Editing a nanobody against a Deinococcus DUF4242 protein

The target was a DUF4242 domain-containing protein from Deinococcus.

Target sequence: MNVTRHYSDTRTAQGRVRFLIHAGRVSLKAEGPGWHHDSTHATLDEAAIFLAAVDQVPGDLYRQALDELDRQVQFDQTYSGAA

Starting nanobody, numbered sequentially along the chain: QVQLVESGGGLVQPGGSLRLSCAASGFIFAVYAMNWVRQPPGKGLEWVSGINFNGGTITYADSVEGRFTIIRDNDKKMVYLQMTSLKTEDTAVYYCAKDDRTSRDGPGGLDSIDSEGQGTQVTVSS

Predicted structure:
Amino acid sequence: MNVTRHYSDTRTAQGRVRFLIHAGRVSLKAEGPGWHHDSTHATLDEAAIFLAAVDQVPGDLYRQALDELDRQVQFDQTYSGAA
Amino acid sequence: QVQLVESGGGLVQPGGSLRLSCAASGFIFAVYAMNWVRQPPGKGLEWVSGINFNGGTITYADSVEGRFTIIRDNDKKMVYLQMTSLKTEDTAVYYCAKDDRTSRDGPGGLDSIDSEGQGTQVTVSS
């Protein structure tokens, strides 16, 4: 049984960007007024690169989503026992 | 916290070669441009080379072009600087530097660097 893990979930006035991990794959879900994108990637890096190519994601939302991803990466380093 | 750990510096004779390495963590490495900068003795920081997120755009300072090669490996989260034909004026502490610019922002440079490592000393002396 595979559980979906919510890696990050960024909301702004312009929309929402989510990165989800399920069965070792990364789902990218991005949405806003009148638009929606949903894609699946082998790695977080590939998903993050793809997010940059989703033209409908406003710059502010993109920047905040990337900053949240970087914070999660840093959290994972600390939690895994590496300083 | 962004971590950048440089290695591979040392003492070398003029005309020699060195390869610097940089291990990166604490950010989504594959989306950011990366740079090498250096600080010669008694001088300020000097930009050496930059590489965009996927290696499609590479730039060099005039003083090192043709002698140095910047390389990145996104799978290993590594940046390298292959240095050849080294000169005494290449003596400096070399820093690996994270750019704030991403695949969406275009090429970066000294003004967009937001993090650097501890540095590795390169000494070119006869």

All structures and effects on binding below came from prediction, so they are plausible estimates and not measurements.

The first candidate combined I28V and R104N, and predicted affinity decreased from the starting baseline. Binder Ile28 had rested against target Leu44, Leu66, Leu69 and Val73, of which valine kept only Leu69. Binder Arg104 had hydrogen-bonded to the target backbone at Ala52, Val54 and Val57, whereas the shorter asparagine found no lasting partner. Either loss could have mattered.

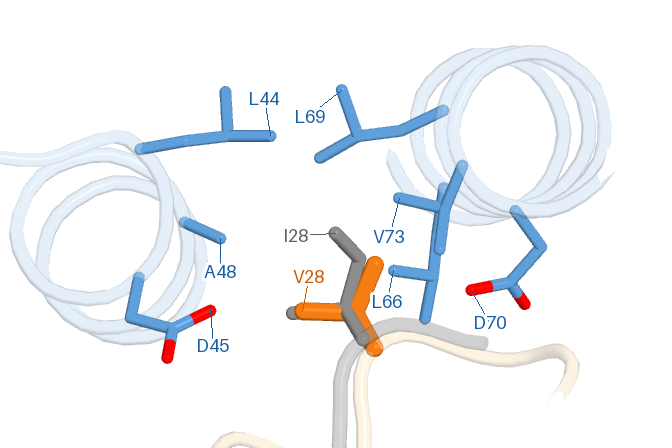
I28V, with the old side chain gray, the new one orange and target residues, including Leu69 and Val73, blue. Dashes in these pictures mark polar contacts in a single prediction; the discussion ignores those that don't recur across predictions.

With G26N and D100S, the modelled interface improved, and this pair entered the baseline. Binder Asn26 added packing against target Gln74 and Gln77, where glycine had offered only backbone hydrogen bonds. Binder Ser100 gave up a salt bridge to target Arg63 but kept the backbone hydrogen bond, suggesting that the charge was dispensable.

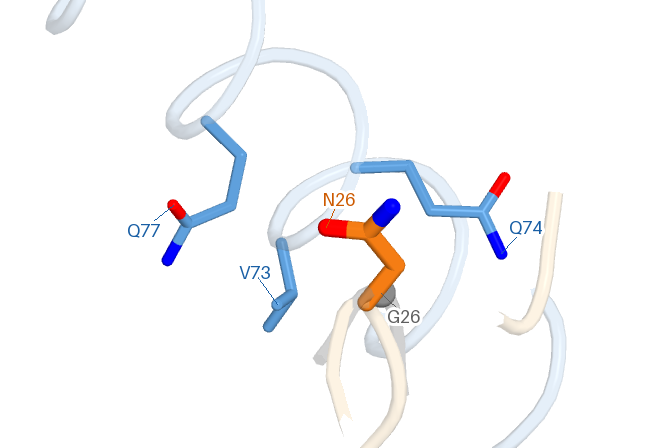
G26N beside target Val73, Gln74 and Gln77.

V31I and S112T together increased predicted affinity and were carried forward. Binder Ile31 met target Ala48, Ile49 and Leu66, as valine had, while position 112 had no stable contact before or after. Fuller coverage of that hydrophobic patch was a plausible cause, though the edits were not separated.

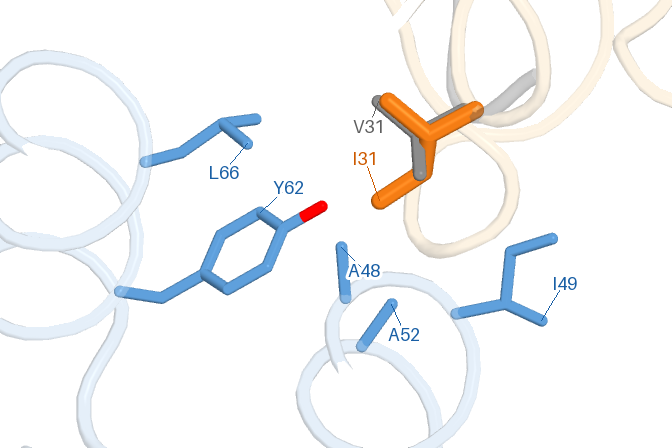
V31I among target Ala48, Ile49 and Leu66.

The predicted effect of F27H with I31V was strongly negative. Binder position 27 only grazed target Asp70, Val73 and Gln77 with either ring, and Val31 retained the partners of isoleucine. Such similar contacts did little to explain the size of the drop.

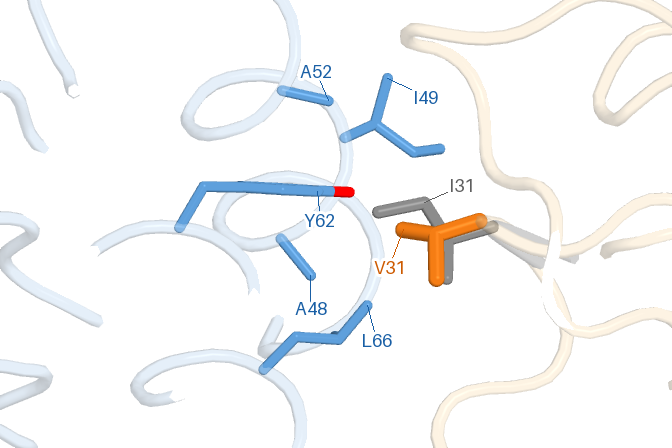
I31V near target Ala48, Ile49 and Leu66.

On its own, S103A was predicted to be advantageous, and it joined the baseline. Serine had brushed target Ile49 and Ala52, and alanine lay just as lightly against Ala52 and Tyr62. Binder Thr102 replaced binder Tyr32 in packing against target Leu66, so the benefit may have come indirectly, through a small loop adjustment.

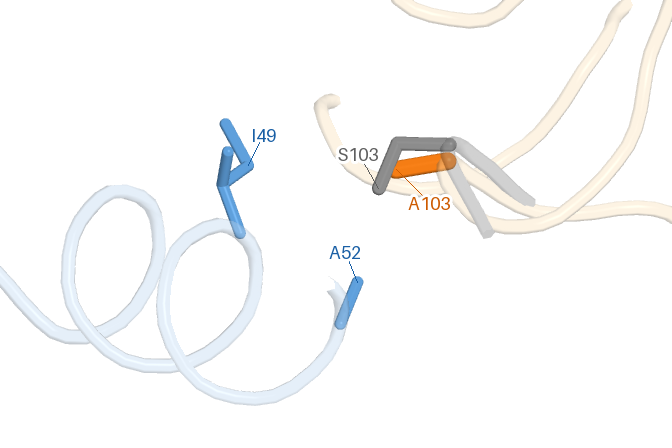
S103A with target Ile49 and Ala52.

The next candidate carried Y32L and F53Y, and the modelled interface deteriorated. Binder Tyr32 had lain against target Asp70 and hydrogen-bonded to it, but leucine, lacking the ring and hydroxyl, made no persistent contact. Either aromatic residue at binder position 53 touched target Ile49, leaving the loss of Tyr32 the likelier, unproven cause.

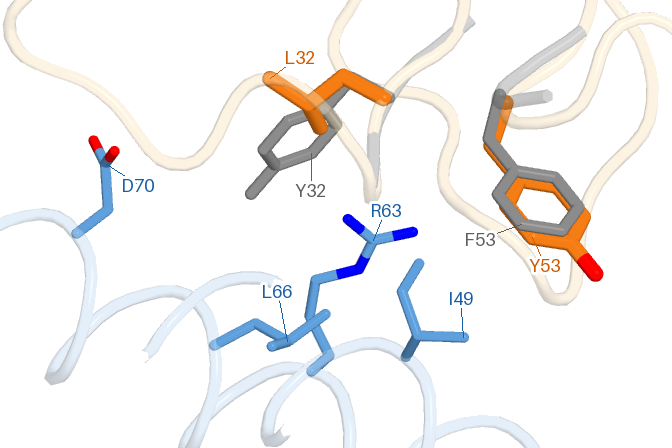
Y32L and F53Y with target Ile49, Arg63, Leu66 and Asp70.

I28H was predicted to be severely damaging. Binder Ile28 had packed against target Asp45, Leu69 and Val73. Histidine reached Leu44, Leu69, Asp70 and Val73 on the target and even added a hydrogen bond to the Leu69 backbone. A rigid, polar ring probably suited this largely hydrophobic site poorly, despite its added contacts.

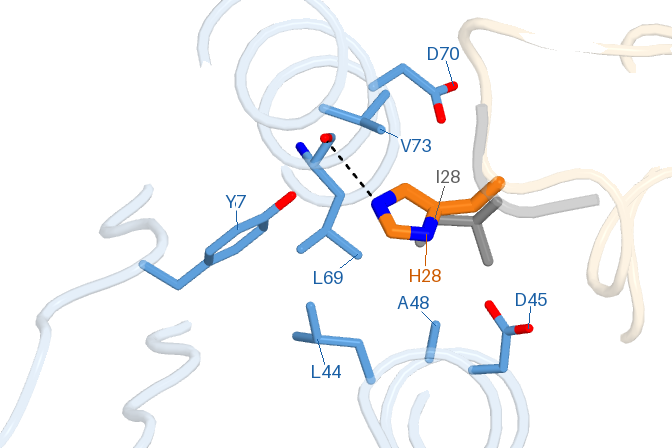
I28H among target Leu44, Leu69, Asp70 and Val73.

I28V alone left predicted affinity about the same. Valine lost target Asp45 and Val73 but preserved the packing with Leu69 and the backbone hydrogen bond to Asp70, so a smaller aliphatic group apparently sufficed. This pointed to R104N as the costly edit in the first candidate, although the baseline had since changed.

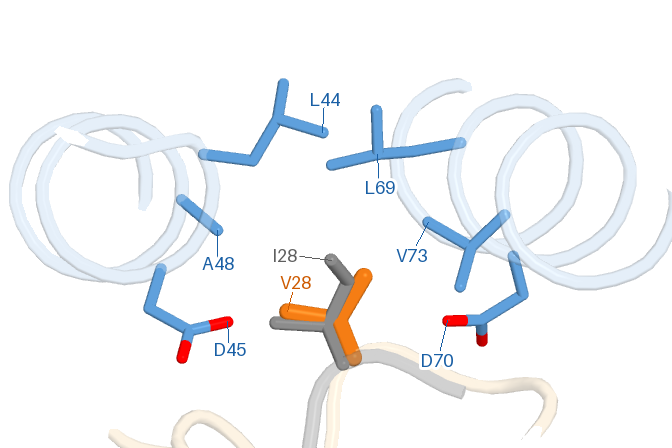
I28V beside target Asp45, Leu69, Asp70 and Val73.

A30L was predicted to be tolerated, without a gain, and was not kept. Binder Ala30 had touched target Asp45. Leucine maintained that contact, added a backbone hydrogen bond to the same residue and extended to target Ile49. The contacts did not explain why these additions brought no benefit.

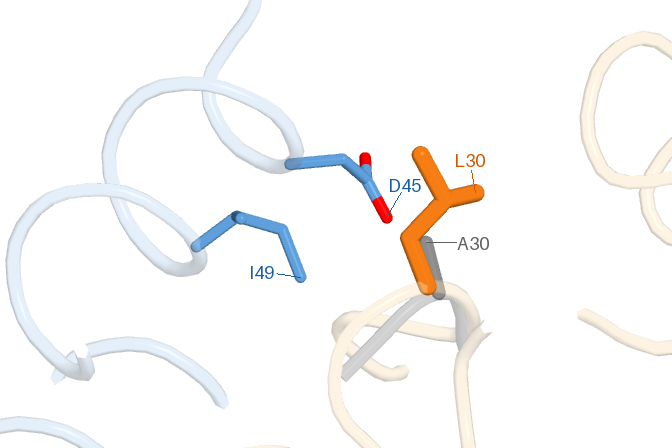
A30L next to target Asp45 and Ile49.

Pairing I31W with R104F decreased predicted affinity sharply. Binder Trp31 left target Ile49, reached Leu69 and Asp70, and hydrogen-bonded to Asp45 as the nanobody shifted on the target. Binder Phe104 could not replace the hydrogen bonds of arginine and lost steady contact. Both excess bulk and the missing anchor may have contributed.

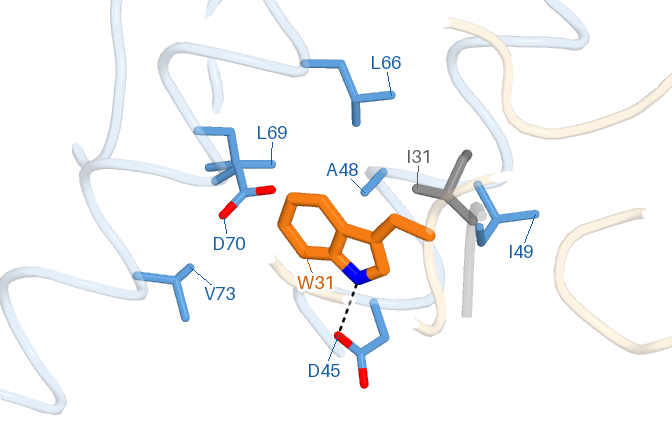
I31W among target Asp45, Ala48, Leu66, Leu69 and Asp70.

A30P and R104I made the modelled interface deteriorate greatly. Binder Pro30 still touched target Asp45, whereas Ile104 disengaged from the target. The long arginine side chain can donate hydrogen bonds to backbone carbonyls, and isoleucine has no equivalent group. That was the evident loss, although proline might also have strained its loop.

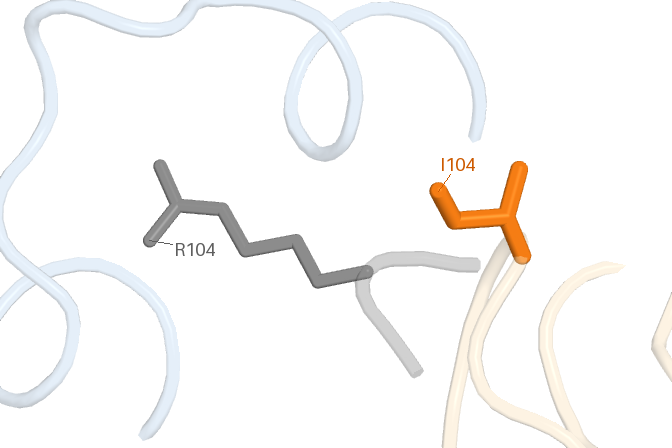
R104I, with the old binder laid onto the new pose and no target residue close enough to be drawn.

For N26S, the predicted effect was neutral, and the baseline stood. Binder Asn26 had formed a backbone hydrogen bond to target Gln74 and leaned on Gln77, while serine simply rested against Gln74. This site seemed to accept either small polar residue.

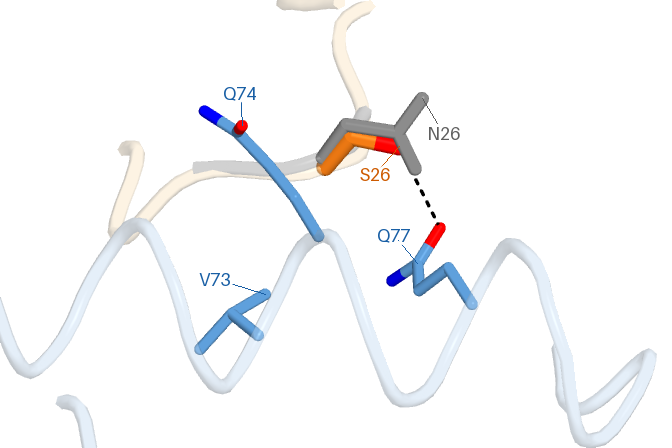
N26S beside target Val73, Gln74 and Gln77.

A candidate with N26T and R104I showed a large decrease in predicted affinity. Binder Thr26 still engaged both target glutamines, now packing against Gln74 and making a backbone hydrogen bond to Gln77. Binder Ile104 again lost the contacts of arginine, which strengthened the case for Arg104 without isolating it.

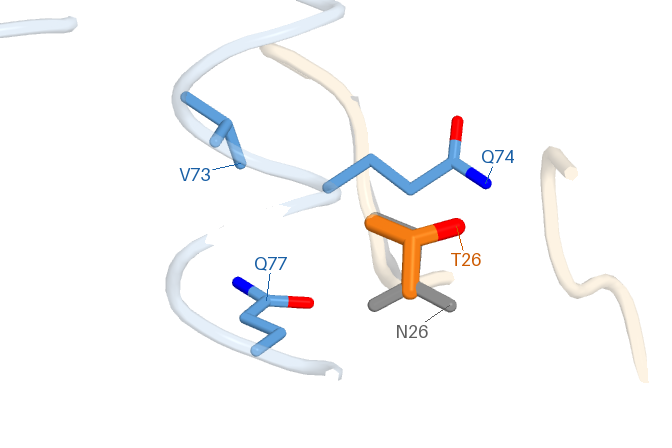
N26T near target Val73, Gln74 and Gln77.

F27K together with I28R was predicted to be highly damaging. The nanobody could not be placed reliably, so no new contacts could be read. Binder Phe27 had been peripheral, but Ile28 had sat against target Leu69 and Val73, where burying a charge would presumably be costly.

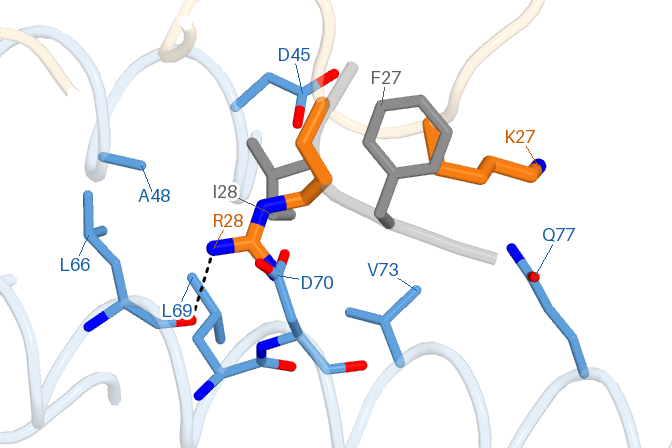
I28R and F27K with target Leu69, Asp70, Val73 and Gln77.

Predicted affinity fell steeply with I31R and R104Q, and no dependable binding arrangement emerged. The first edit put a charge where binder Ile31 had met target Ala48, Ile49 and Leu66. The second shortened and neutralized the side chain that had gripped the target backbone. Either could have been disruptive.

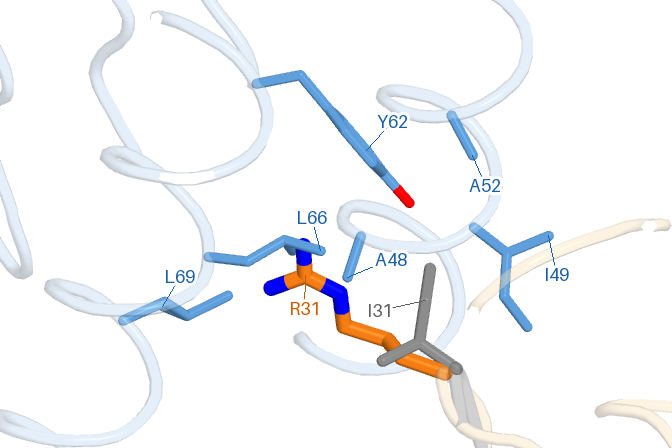
I31R, laid onto the earlier design's pose, near target Ala48, Ile49 and Leu66.

A30R had a negative predicted effect. Arginine kept the contact of alanine with target Asp45 and added Ile49, yet formed no salt bridge with the aspartate. Since leucine had reached the same residues without penalty, the charge or greater length of arginine may have been responsible.

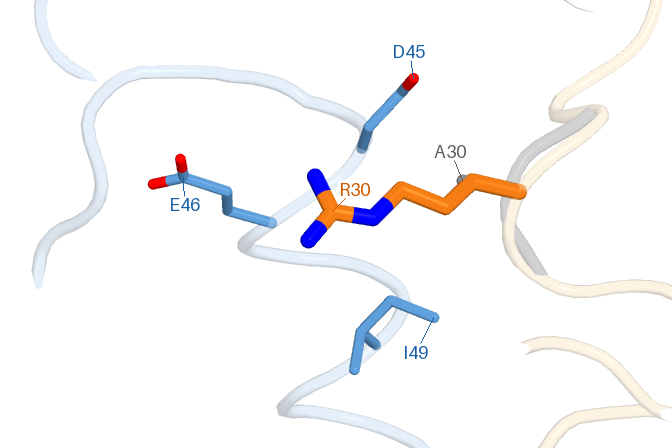
A30R beside target Asp45, Glu46 and Ile49.

When I31R was combined with S100K, predicted affinity decreased greatly, and the placement of the nanobody was uncertain. Arginine again replaced a hydrophobic contact residue, while lysine brought positive charge to where binder Ser100 had made a backbone hydrogen bond to target Arg63. Charge burial and repulsion were both possible explanations.

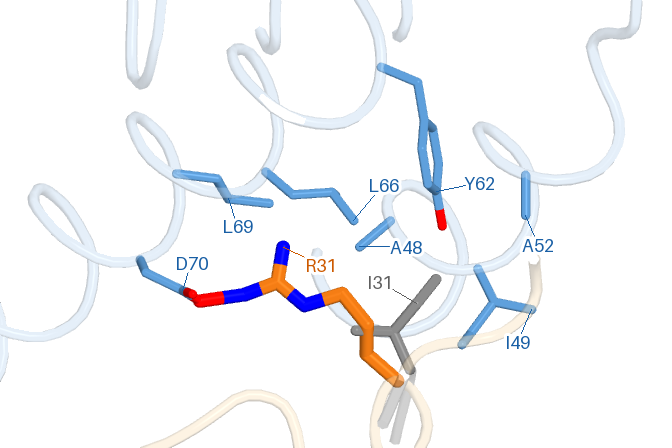
I31R among target Ala48, Ile49, Tyr62 and Leu66.

F27Y left predicted affinity essentially unchanged and was not adopted. Binder Phe27 had skimmed target Asp70 and Val73, and tyrosine settled more closely against Asp70. The extra hydroxyl was apparently easy to accommodate at this edge of the interface.

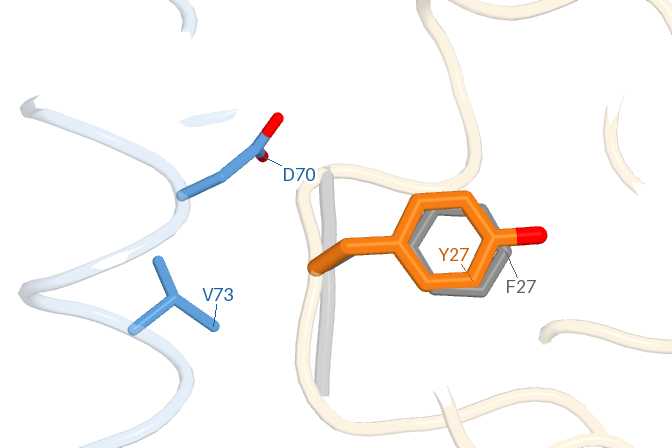
F27Y next to target Asp70 and Val73.

The best design overall was the baseline reached with S103A, which also carried G26N, V31I, D100S and S112T. Its interface was modelled confidently, and its predicted affinity was far above that of the start.

Final sequence: QVQLVESGGGLVQPGGSLRLSCAASNFIFAIYAMNWVRQPPGKGLEWVSGINFNGGTITYADSVEGRFTIIRDNDKKMVYLQMTSLKTEDTAVYYCAKDSRTARDGPGGLDTIDSEGQGTQVTVSS

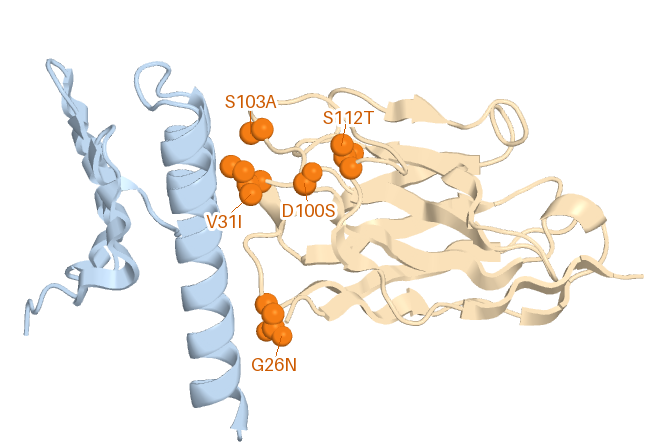
The whole final complex, with the target pale blue, the binder pale orange and side chains that differ from the start as orange spheres.

Taken together, the predictions favored aliphatic side chains against the target's helices: isoleucine or valine at binder position 28 against target Leu69, and isoleucine at position 31 against target Ala48, Ile49 and Leu66. They also favored keeping binder Arg104 to hydrogen-bond to the target backbone at Ala52, Val54 and Val57. Every candidate that replaced it fared worse, though each carried a second edit.

Around this core, the favored binder paired Tyr32 with target Asp70, Thr102 with target Tyr62 and Phe53 with target Ile49. It had small polar residues at positions 26 and 100 and alanine at 103, and it accepted phenylalanine or tyrosine at 27 and alanine or leucine at 30. The predictions argued against histidine at 28 and arginine at 30 and, from paired edits only, against positive charge at 28 or 31, tryptophan at 31 and the loss of Tyr32. Suitable chemistry appeared to matter more than additional contacts.